Researcher: The target is the molybdopterin synthase sulfur carrier subunit from Euryarchaeota: MSVKIRFFARFRELLGTDVLATPAPGMTLSGLVKDVAGENKEGYDAIFDEQGAFREFVILMRNTKRVDTADAEKILVTDGDEVAVFPPVAGG

The starting binder is a nanobody: QLQLVESGGGLVQAGGSMRLSCAASRNIDDYSMGWHRQAPGKQRELVAKILPNVILYADSVKGRFTISRDNTKNTVYLQMNSLKVEDTAVYYCAASLPLSYGPYWGQGTQVTVSS

Predicted starting complex, target first:
Amino acid sequence: MSVKIRFFARFRELLGTDVLATPAPGMTLSGLVKDVAGENKEGYDAIFDEQGAFREFVILMRNTKRVDTADAEKILVTDGDEVAVFPPVAGG
Amino acid sequence: QLQLVESGGGLVQAGGSMRLSCAASRNIDDYSMGWHRQAPGKQRELVAKILPNVILYADSVKGRFTISRDNTKNTVYLQMNSLKVEDTAVYYCAASLPLSYGPYWGQGTQVTVSS
Repeated sequence: MSVKIRFFARFRELLGTDVLATPAPGMTLSGLVKDVAGENKEGYDAIFDEQGAFREFVILMRNTKRVDTADAEKILVTDGDEVAVFPPVAGG
Repeated sequence: QLQLVESGGGLVQAGGSMRLSCAASRNIDDYSMGWHRQAPGKQRELVAKILPNVILYADSVKGRFTISRDNTKNTVYLQMNSLKVEDTAVYYCAASLPLSYGPYWGQGTQVTVSS
């Protein structure tokens, strides 16, 4: 199974360029982003709050379609998925 | 205190293969292990990493490079096939724990791919 992950803007600066992931069976969309972001504490903290939920206004895309971050824990990744993570568009 | 020592680098012709090894000074079962590289004048970049539930590859090396680990030997490998001149760099082993302070790094091993 191969899934492409892209981080944009500030998240790209923290977490790096496009990567190809080979997740374990049963990986959820939120689980995948957590595992990849967890390799850089600053990057993880920019995306997730202290409870491990996506921060408000983080934009999560799957296969060019926006996903409600509240649903990301219930969505299993599939072979060929492209996942994109964007910071809020409004300045802070 | 974790120490990492890379080996296996050297000179290789384009199209060739090379296997890098990274020996850890203690048990690495709980660590995410990976390889990064730095070409002259460029920033260090991820090549491959084994996380607990996912393996990552840079897009530029997918299908050509394979990362693996042997926890009984506390060793991580990078098998590099179909090498290109663009793969020329110093390759660094890295070990990290999720959501903790930055990774431990090895000293690096030079890989030079000649045309």

Where do they meet?

Modeller: Numbering runs sequentially along each chain, not by an antibody scheme. The binder's CDR2 pairs its backbone with target Leu20, Thr22 and Ala24, along a strand and the loop after it. On a neighbouring helix, target Glu39 meets binder Ser32, Lys49 and Ser96, while Leu99 of CDR3 rests against target Gly38 and Tyr44. All structures and outcomes here are computed, not measured in an assay.

Researcher: Does the first trial, histidine in place of Asn53 in CDR2, improve binding?

Modeller: No, predicted binding is neither better nor worse. Histidine keeps the backbone hydrogen bond to target Ala24 and adds a hydrogen bond and packing with target Asp35. Its neighbours gain contacts too, yet none of this brings an advantage, so the starting design remains the current lead.

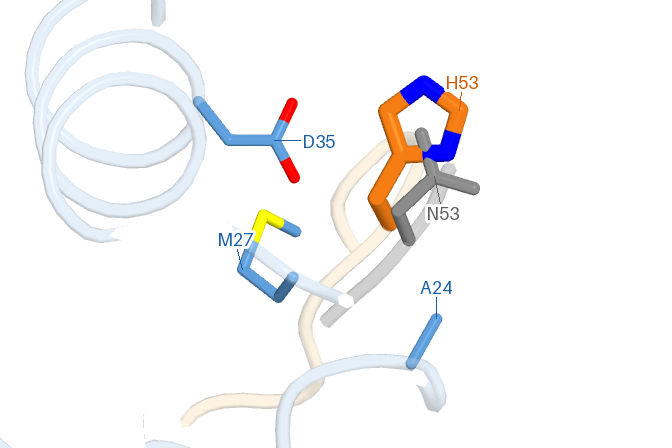
Histidine in place of Asn53, with the old side chain gray, the new one orange, and target Ala24, Met27 and Asp35 blue. Only one of the repeated predictions is pictured each time, with dashes for its possible hydrogen bonds; only those that persist from model to model count as bonds in the text.

Researcher: Could tyrosine in place of Pro98 in CDR3 change the binder's grip?

Modeller: Yes, the predicted grip tightens. Proline only grazes target Gly38 and Glu39. Tyrosine lies against target Lys34, Asp35 and Gly38 and hydrogen-bonds to the Lys34 backbone. Its ring and polar tip probably suit a helix surface that proline cannot reach. The substitution is kept.

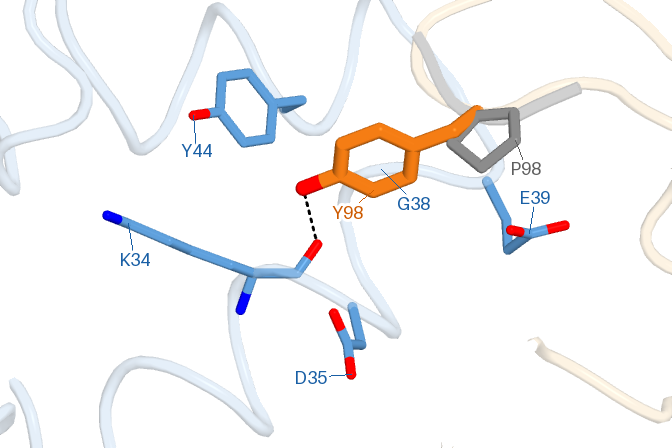
Tyrosine in place of Pro98, with target Lys34, Asp35, Gly38, Glu39 and Tyr44.

Researcher: Next come histidine in place of Asn53, serine in place of Val54 and glutamine in place of Tyr57, all in CDR2. Do they undermine the current lead or build on it?

Modeller: They are predicted to build on it, and all three carry forward. Ser54 trades valine's packing on target Ala21, Thr22, Pro23 and Leu32 for hydrogen bonds to target Asp35, which His53 also engages. Gln57 keeps the backbone bond to target Leu20. Elsewhere, binder Leu51 gains target Val36, and binder Tyr98 loses its packing on Asp35. No single substitution can take the credit.

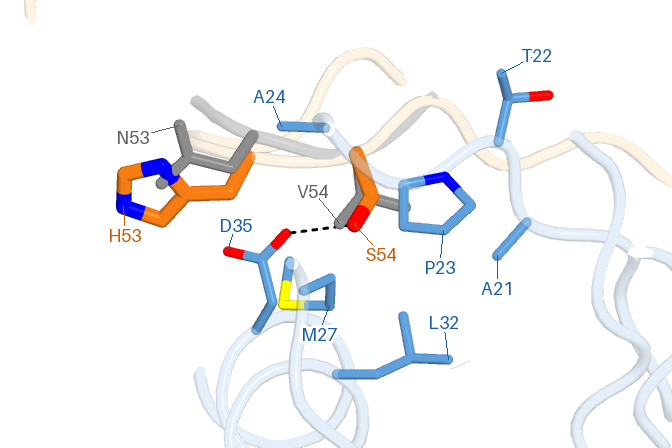
Serine in place of Val54 and histidine in place of Asn53, with target Ala21 through Ala24, Met27, Leu32 and Asp35.

Researcher: Is glutamine in place of Ser100 in CDR3 an improvement?

Modeller: No, modelled binding is about the same. Serine has no stable contact here, and the longer glutamine merely brushes target Lys41. Ser100 stays.

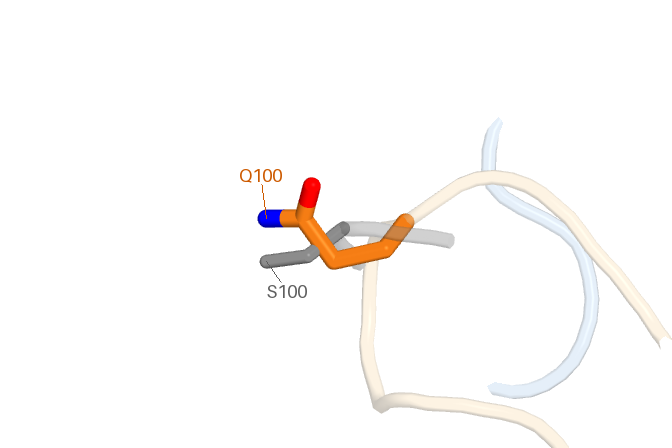
Glutamine in place of Ser100, with no target residue near enough to draw.

Researcher: Could aspartate in place of Gln57 in CDR2 alter the grip?

Modeller: Yes, the predicted grip loosens greatly. Aspartate retains the backbone bond to target Leu20 and even packs against it. However, binder Asp59 loses Leu20, binder Ser96 loses its bond to target Glu39, and binder Tyr98 stops packing against target Lys34. A new negative charge near Asp59 may shift the binder's seating. Gln57 stays.

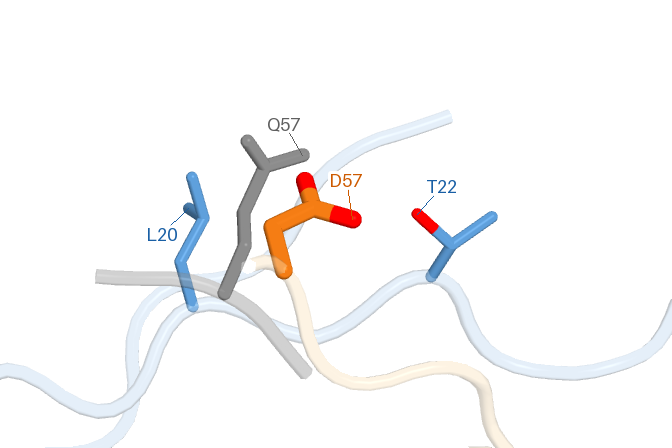
Aspartate in place of Gln57, with target Leu20 and Thr22.

Researcher: How does serine in place of Tyr101 in CDR3 affect what the current lead does well?

Modeller: It keeps pace in the predictions. Neither residue holds a steady target contact, which may be why the ring is dispensable here. Binder Tyr98 regains packing on target Asp35, but the current lead is unchanged.

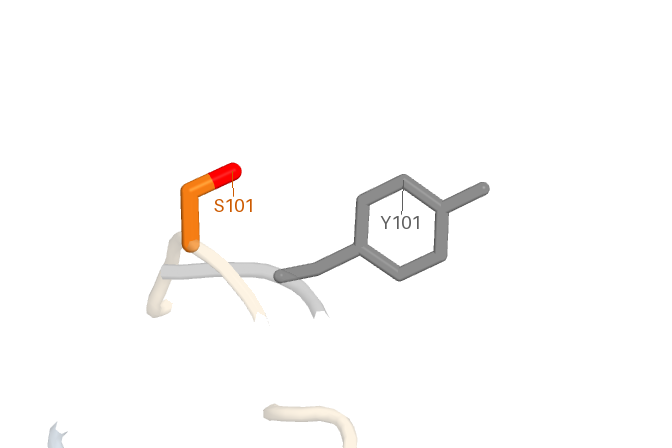
Serine in place of Tyr101, with no target residue near enough to draw.

Researcher: Take threonine in place of Ser32 in CDR1, tryptophan in place of Leu56 in CDR2 and isoleucine in place of Leu99 in CDR3. Does binding improve?

Modeller: No, a large regression is predicted, and the variant is dropped. In the current lead, Ser32 bonds to target Glu39, Leu56 sits on target Ala21 and Val36, and Leu99 holds target Gly38 and Tyr44. The variant cannot be placed reliably, so its contacts are unknown. Extra bulk or branching may fit these sites poorly, but the three effects cannot be separated.

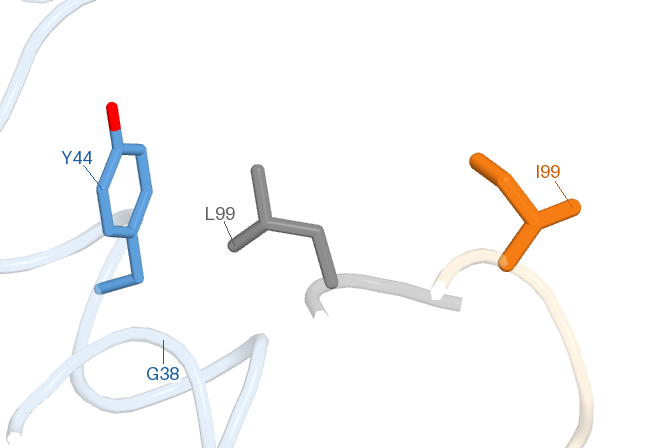
Isoleucine in place of Leu99, laid onto the earlier design's pose, with target Gly38 and Tyr44.

Researcher: Could arginine in place of Tyr98 shift the grip?

Modeller: No, the expected grip stays as before. Arginine keeps the hydrogen bond to the target's Lys34 backbone and the packing on Gly38. It gives up packing on Lys34, but packs and hydrogen-bonds with target Asp35 and forms salt bridges with Asp35 and Glu39. A long side chain with a donor at its tip seems to serve, charged or not. Tyr98 stays.

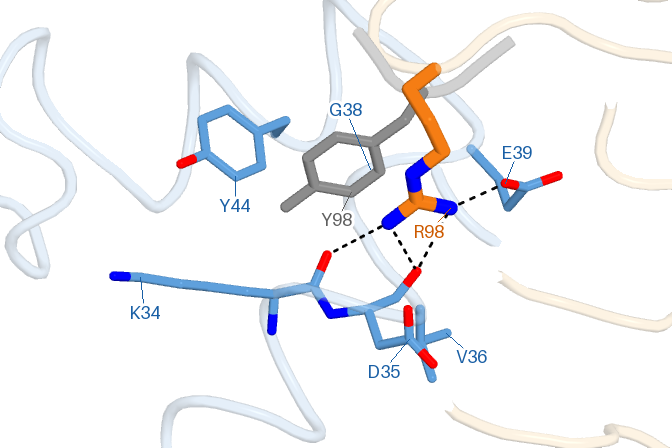
Arginine in place of Tyr98, with target Lys34, Asp35, Val36, Gly38, Glu39 and Tyr44.

Researcher: Do tyrosine in place of Pro52 in CDR2, serine in place of Tyr98 and aspartate in place of Leu99 undermine the current lead or build on it?

Modeller: They severely undermine predicted binding, leaving no trustworthy pose, and none is kept. Pro52 only skims the target, but Tyr98 and Leu99 supply CDR3's packing. Shortening one and charging the other could remove that support, though the change at 52 may also contribute.

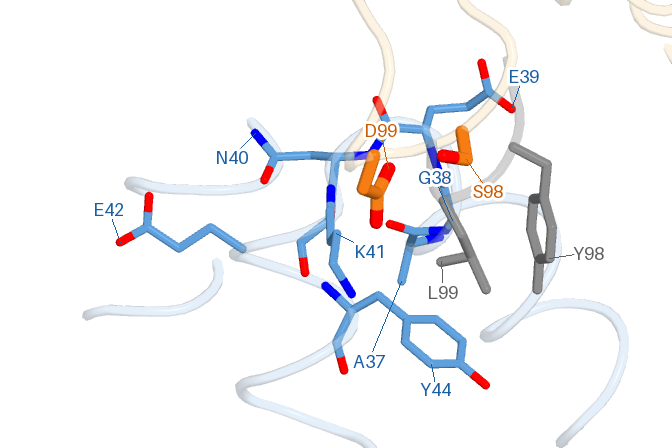
Serine in place of Tyr98 and aspartate in place of Leu99, laid onto the earlier design's pose, with target Ala37 through Glu42 and Tyr44.

Researcher: Is restoring valine in place of Ser54 an improvement?

Modeller: No, computed binding is neither better nor worse. Valine exchanges serine's hydrogen bonds for packing on target Ala21, Pro23, Leu32 and Asp35. Binder His53 lets go of Asp35, and binder Leu51 of target Val36. The polar and nonpolar arrangements appear comparable, so serine alone is unlikely to explain the earlier CDR2 gain. Ser54 stays.

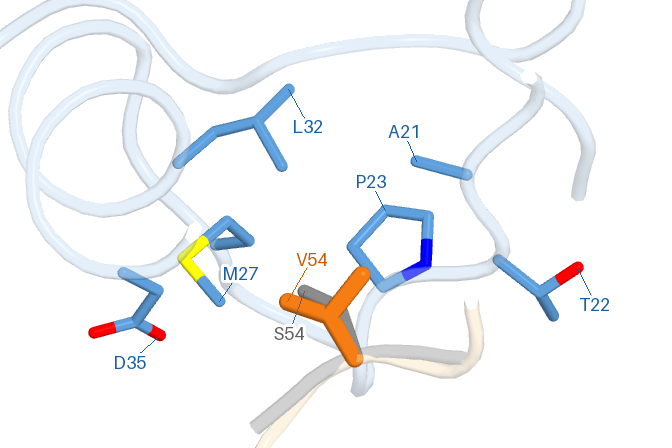
Valine in place of Ser54, with target Ala21, Thr22, Pro23, Met27, Leu32 and Asp35.

Researcher: Could alanine in place of Gly102 in CDR3 alter the grip?

Modeller: Yes, the modelled grip tightens, and Ala102 joins the current lead. Neither residue makes a stable target contact, so direct contacts do not explain the gain. Alanine restricts the backbone more than glycine and may steady the loop.

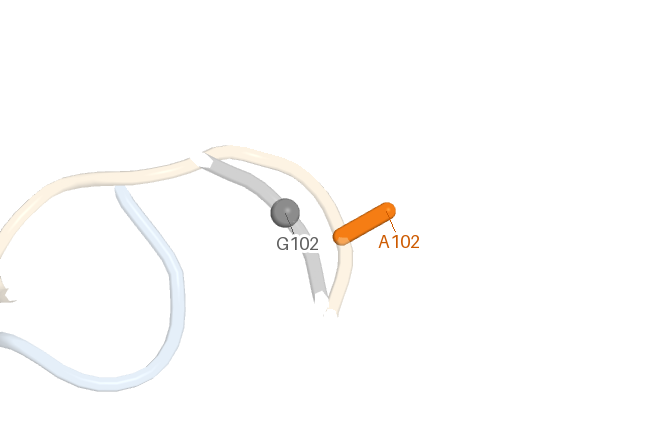
Alanine in place of Gly102, with no target residue near enough to draw.

Researcher: What do tyrosine in place of Ile55 in CDR2, tyrosine in place of Ser100 and aspartate in place of Tyr101 do to the current lead?

Modeller: They are predicted to undermine it badly and are discarded. In the lead carrying Ala102, Ser100 makes a backbone bond with target Lys41, and Tyr101 rests against that lysine. Both contacts vanish. Tyr55 preserves the backbone bond to target Thr22 and adds packing there. Losing Lys41 is a plausible cause, but no substitution is isolated.

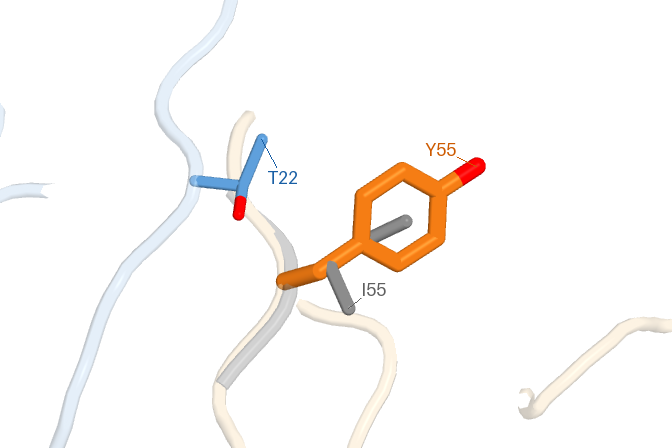
Tyrosine in place of Ile55, with target Thr22.

Researcher: Does tyrosine in place of Pro52, on its own, improve binding?

Modeller: No, the prediction is a large regression. Proline lightly touches target Asp35 and Glu39, and tyrosine only Asp35, a difference too small to explain the result. Proline may hold CDR2 in a useful shape, or the ring of tyrosine may be hard to accommodate. Pro52 stays.

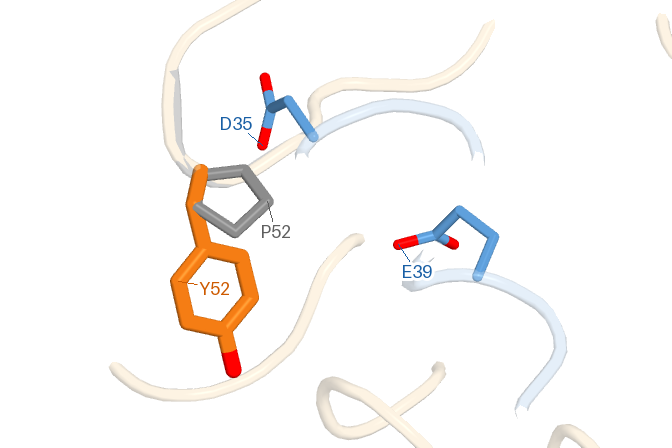
Tyrosine in place of Pro52, with target Asp35 and Glu39.

Researcher: Could leucine in place of Tyr98 change the grip?

Modeller: Yes, the predicted grip loosens. Leucine still lies on target Gly38 but loses both the packing and the hydrogen bond with target Lys34. Binder Ser96 also loses its bond to target Glu39. Nonpolar bulk alone seems insufficient here, and Tyr98 stays.

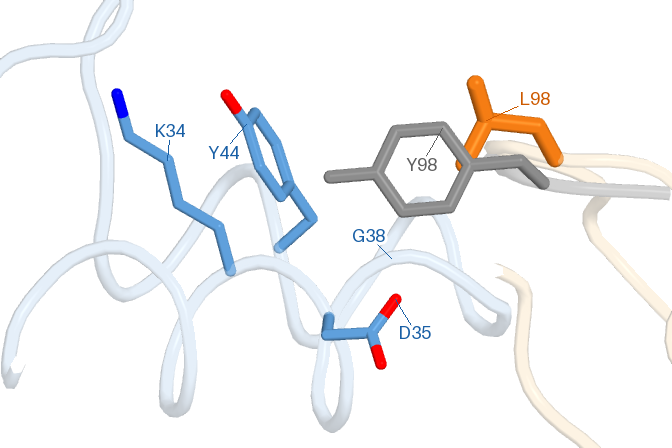
Leucine in place of Tyr98, with target Lys34, Asp35, Gly38 and Tyr44.

Researcher: Does lysine in place of Gln57 undermine the current lead or build on it?

Modeller: Neither, it is predicted to keep pace. The bond to target Leu20 persists, as it uses only backbone atoms, and binder Lys49 adds packing on target Glu39. Position 57 thus tolerates a long neutral or positive side chain, whereas the short, negative aspartate fares poorly. Gln57 stays.

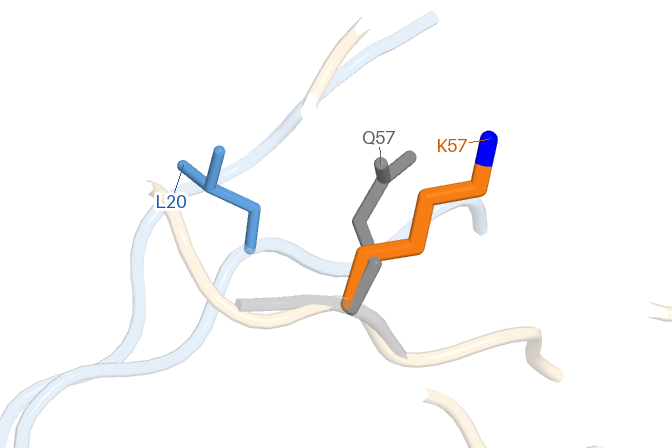
Lysine in place of Gln57, with target Leu20.

Researcher: Are serine in place of Ile55, tyrosine in place of Ser96 in CDR3 and histidine in place of Tyr98 an improvement together?

Modeller: No, modelled binding regresses sharply, with no dependable placement on the target. The original residues bond to target Thr22, Glu39 and Lys34, respectively. Tyrosine might crowd Glu39 where serine fits, but any of the three could be responsible. None carries forward.

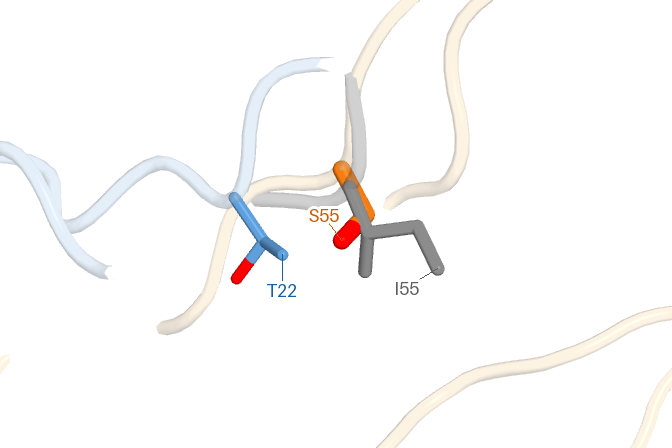
Serine in place of Ile55, with target Thr22.

Researcher: Could glycine in place of Tyr98 shift the grip?

Modeller: Yes, the computed grip loosens greatly, so Tyr98 stays. Glycine loses target Lys34 and scarcely reaches Gly38. Binder Leu99 also loses its backbone bond to Gly38, and binder Ser100 and Tyr101 release target Lys41, which Leu99 now touches. Removing the side chain and freeing the backbone probably unsettles this stretch of CDR3.

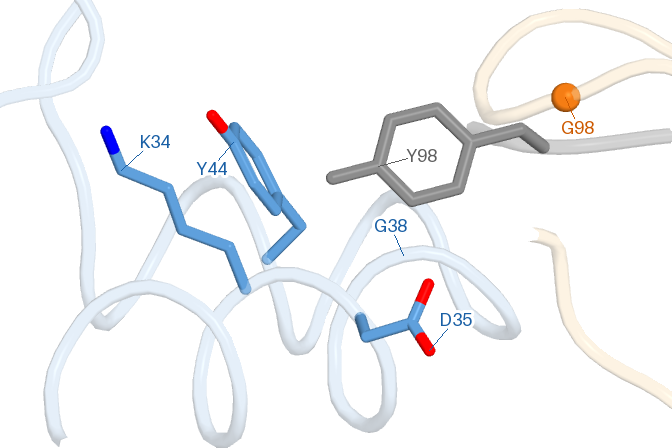
Glycine in place of Tyr98, with target Lys34, Asp35, Gly38 and Tyr44.

Researcher: Which design is best overall?

Modeller: The one carrying His53, Ser54, Gln57, Tyr98 and Ala102. It is predicted to bind far better than the start, with a confidently modelled interface: QLQLVESGGGLVQAGGSMRLSCAASRNIDDYSMGWHRQAPGKQRELVAKILPHSILQADSVKGRFTISRDNTKNTVYLQMNSLKVEDTAVYYCAASLYLSYAPYWGQGTQVTVSS

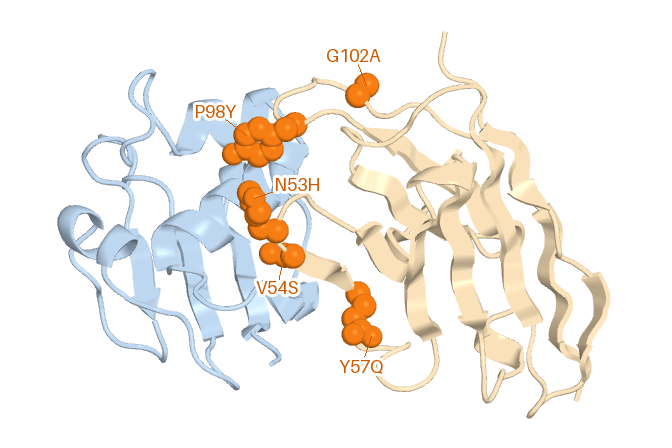
The whole final complex, with the target pale blue, the binder pale orange and the side chains that differ from the start as orange spheres.

Researcher: What does this target want from a binder?

Modeller: The predictions favor a CDR2 whose positions 53, 55 and 57 pair by backbone with target Ala24, Thr22 and Leu20, with binder Leu51 and Leu56 providing nonpolar packing around target Val36. Binder position 54 accepts serine or valine, and 57 glutamine or lysine. Target Glu39 is met by the small hydroxyl side chains of binder Ser32 and Ser96 and the positive charge of Lys49, though none is varied alone.

In CDR3, they favor tyrosine or arginine at 98, long enough to lie along the helix and hydrogen-bond to the target's Lys34 backbone. The best design also keeps Leu99 against target Tyr44, and alanine is preferred to glycine at 102. They argue against aspartate at 57, tyrosine at 52, and proline, leucine or especially glycine at 98. They also advise caution with combined substitutions that replace CDR3's contacting residues, since every such combination here is predicted to bind far worse.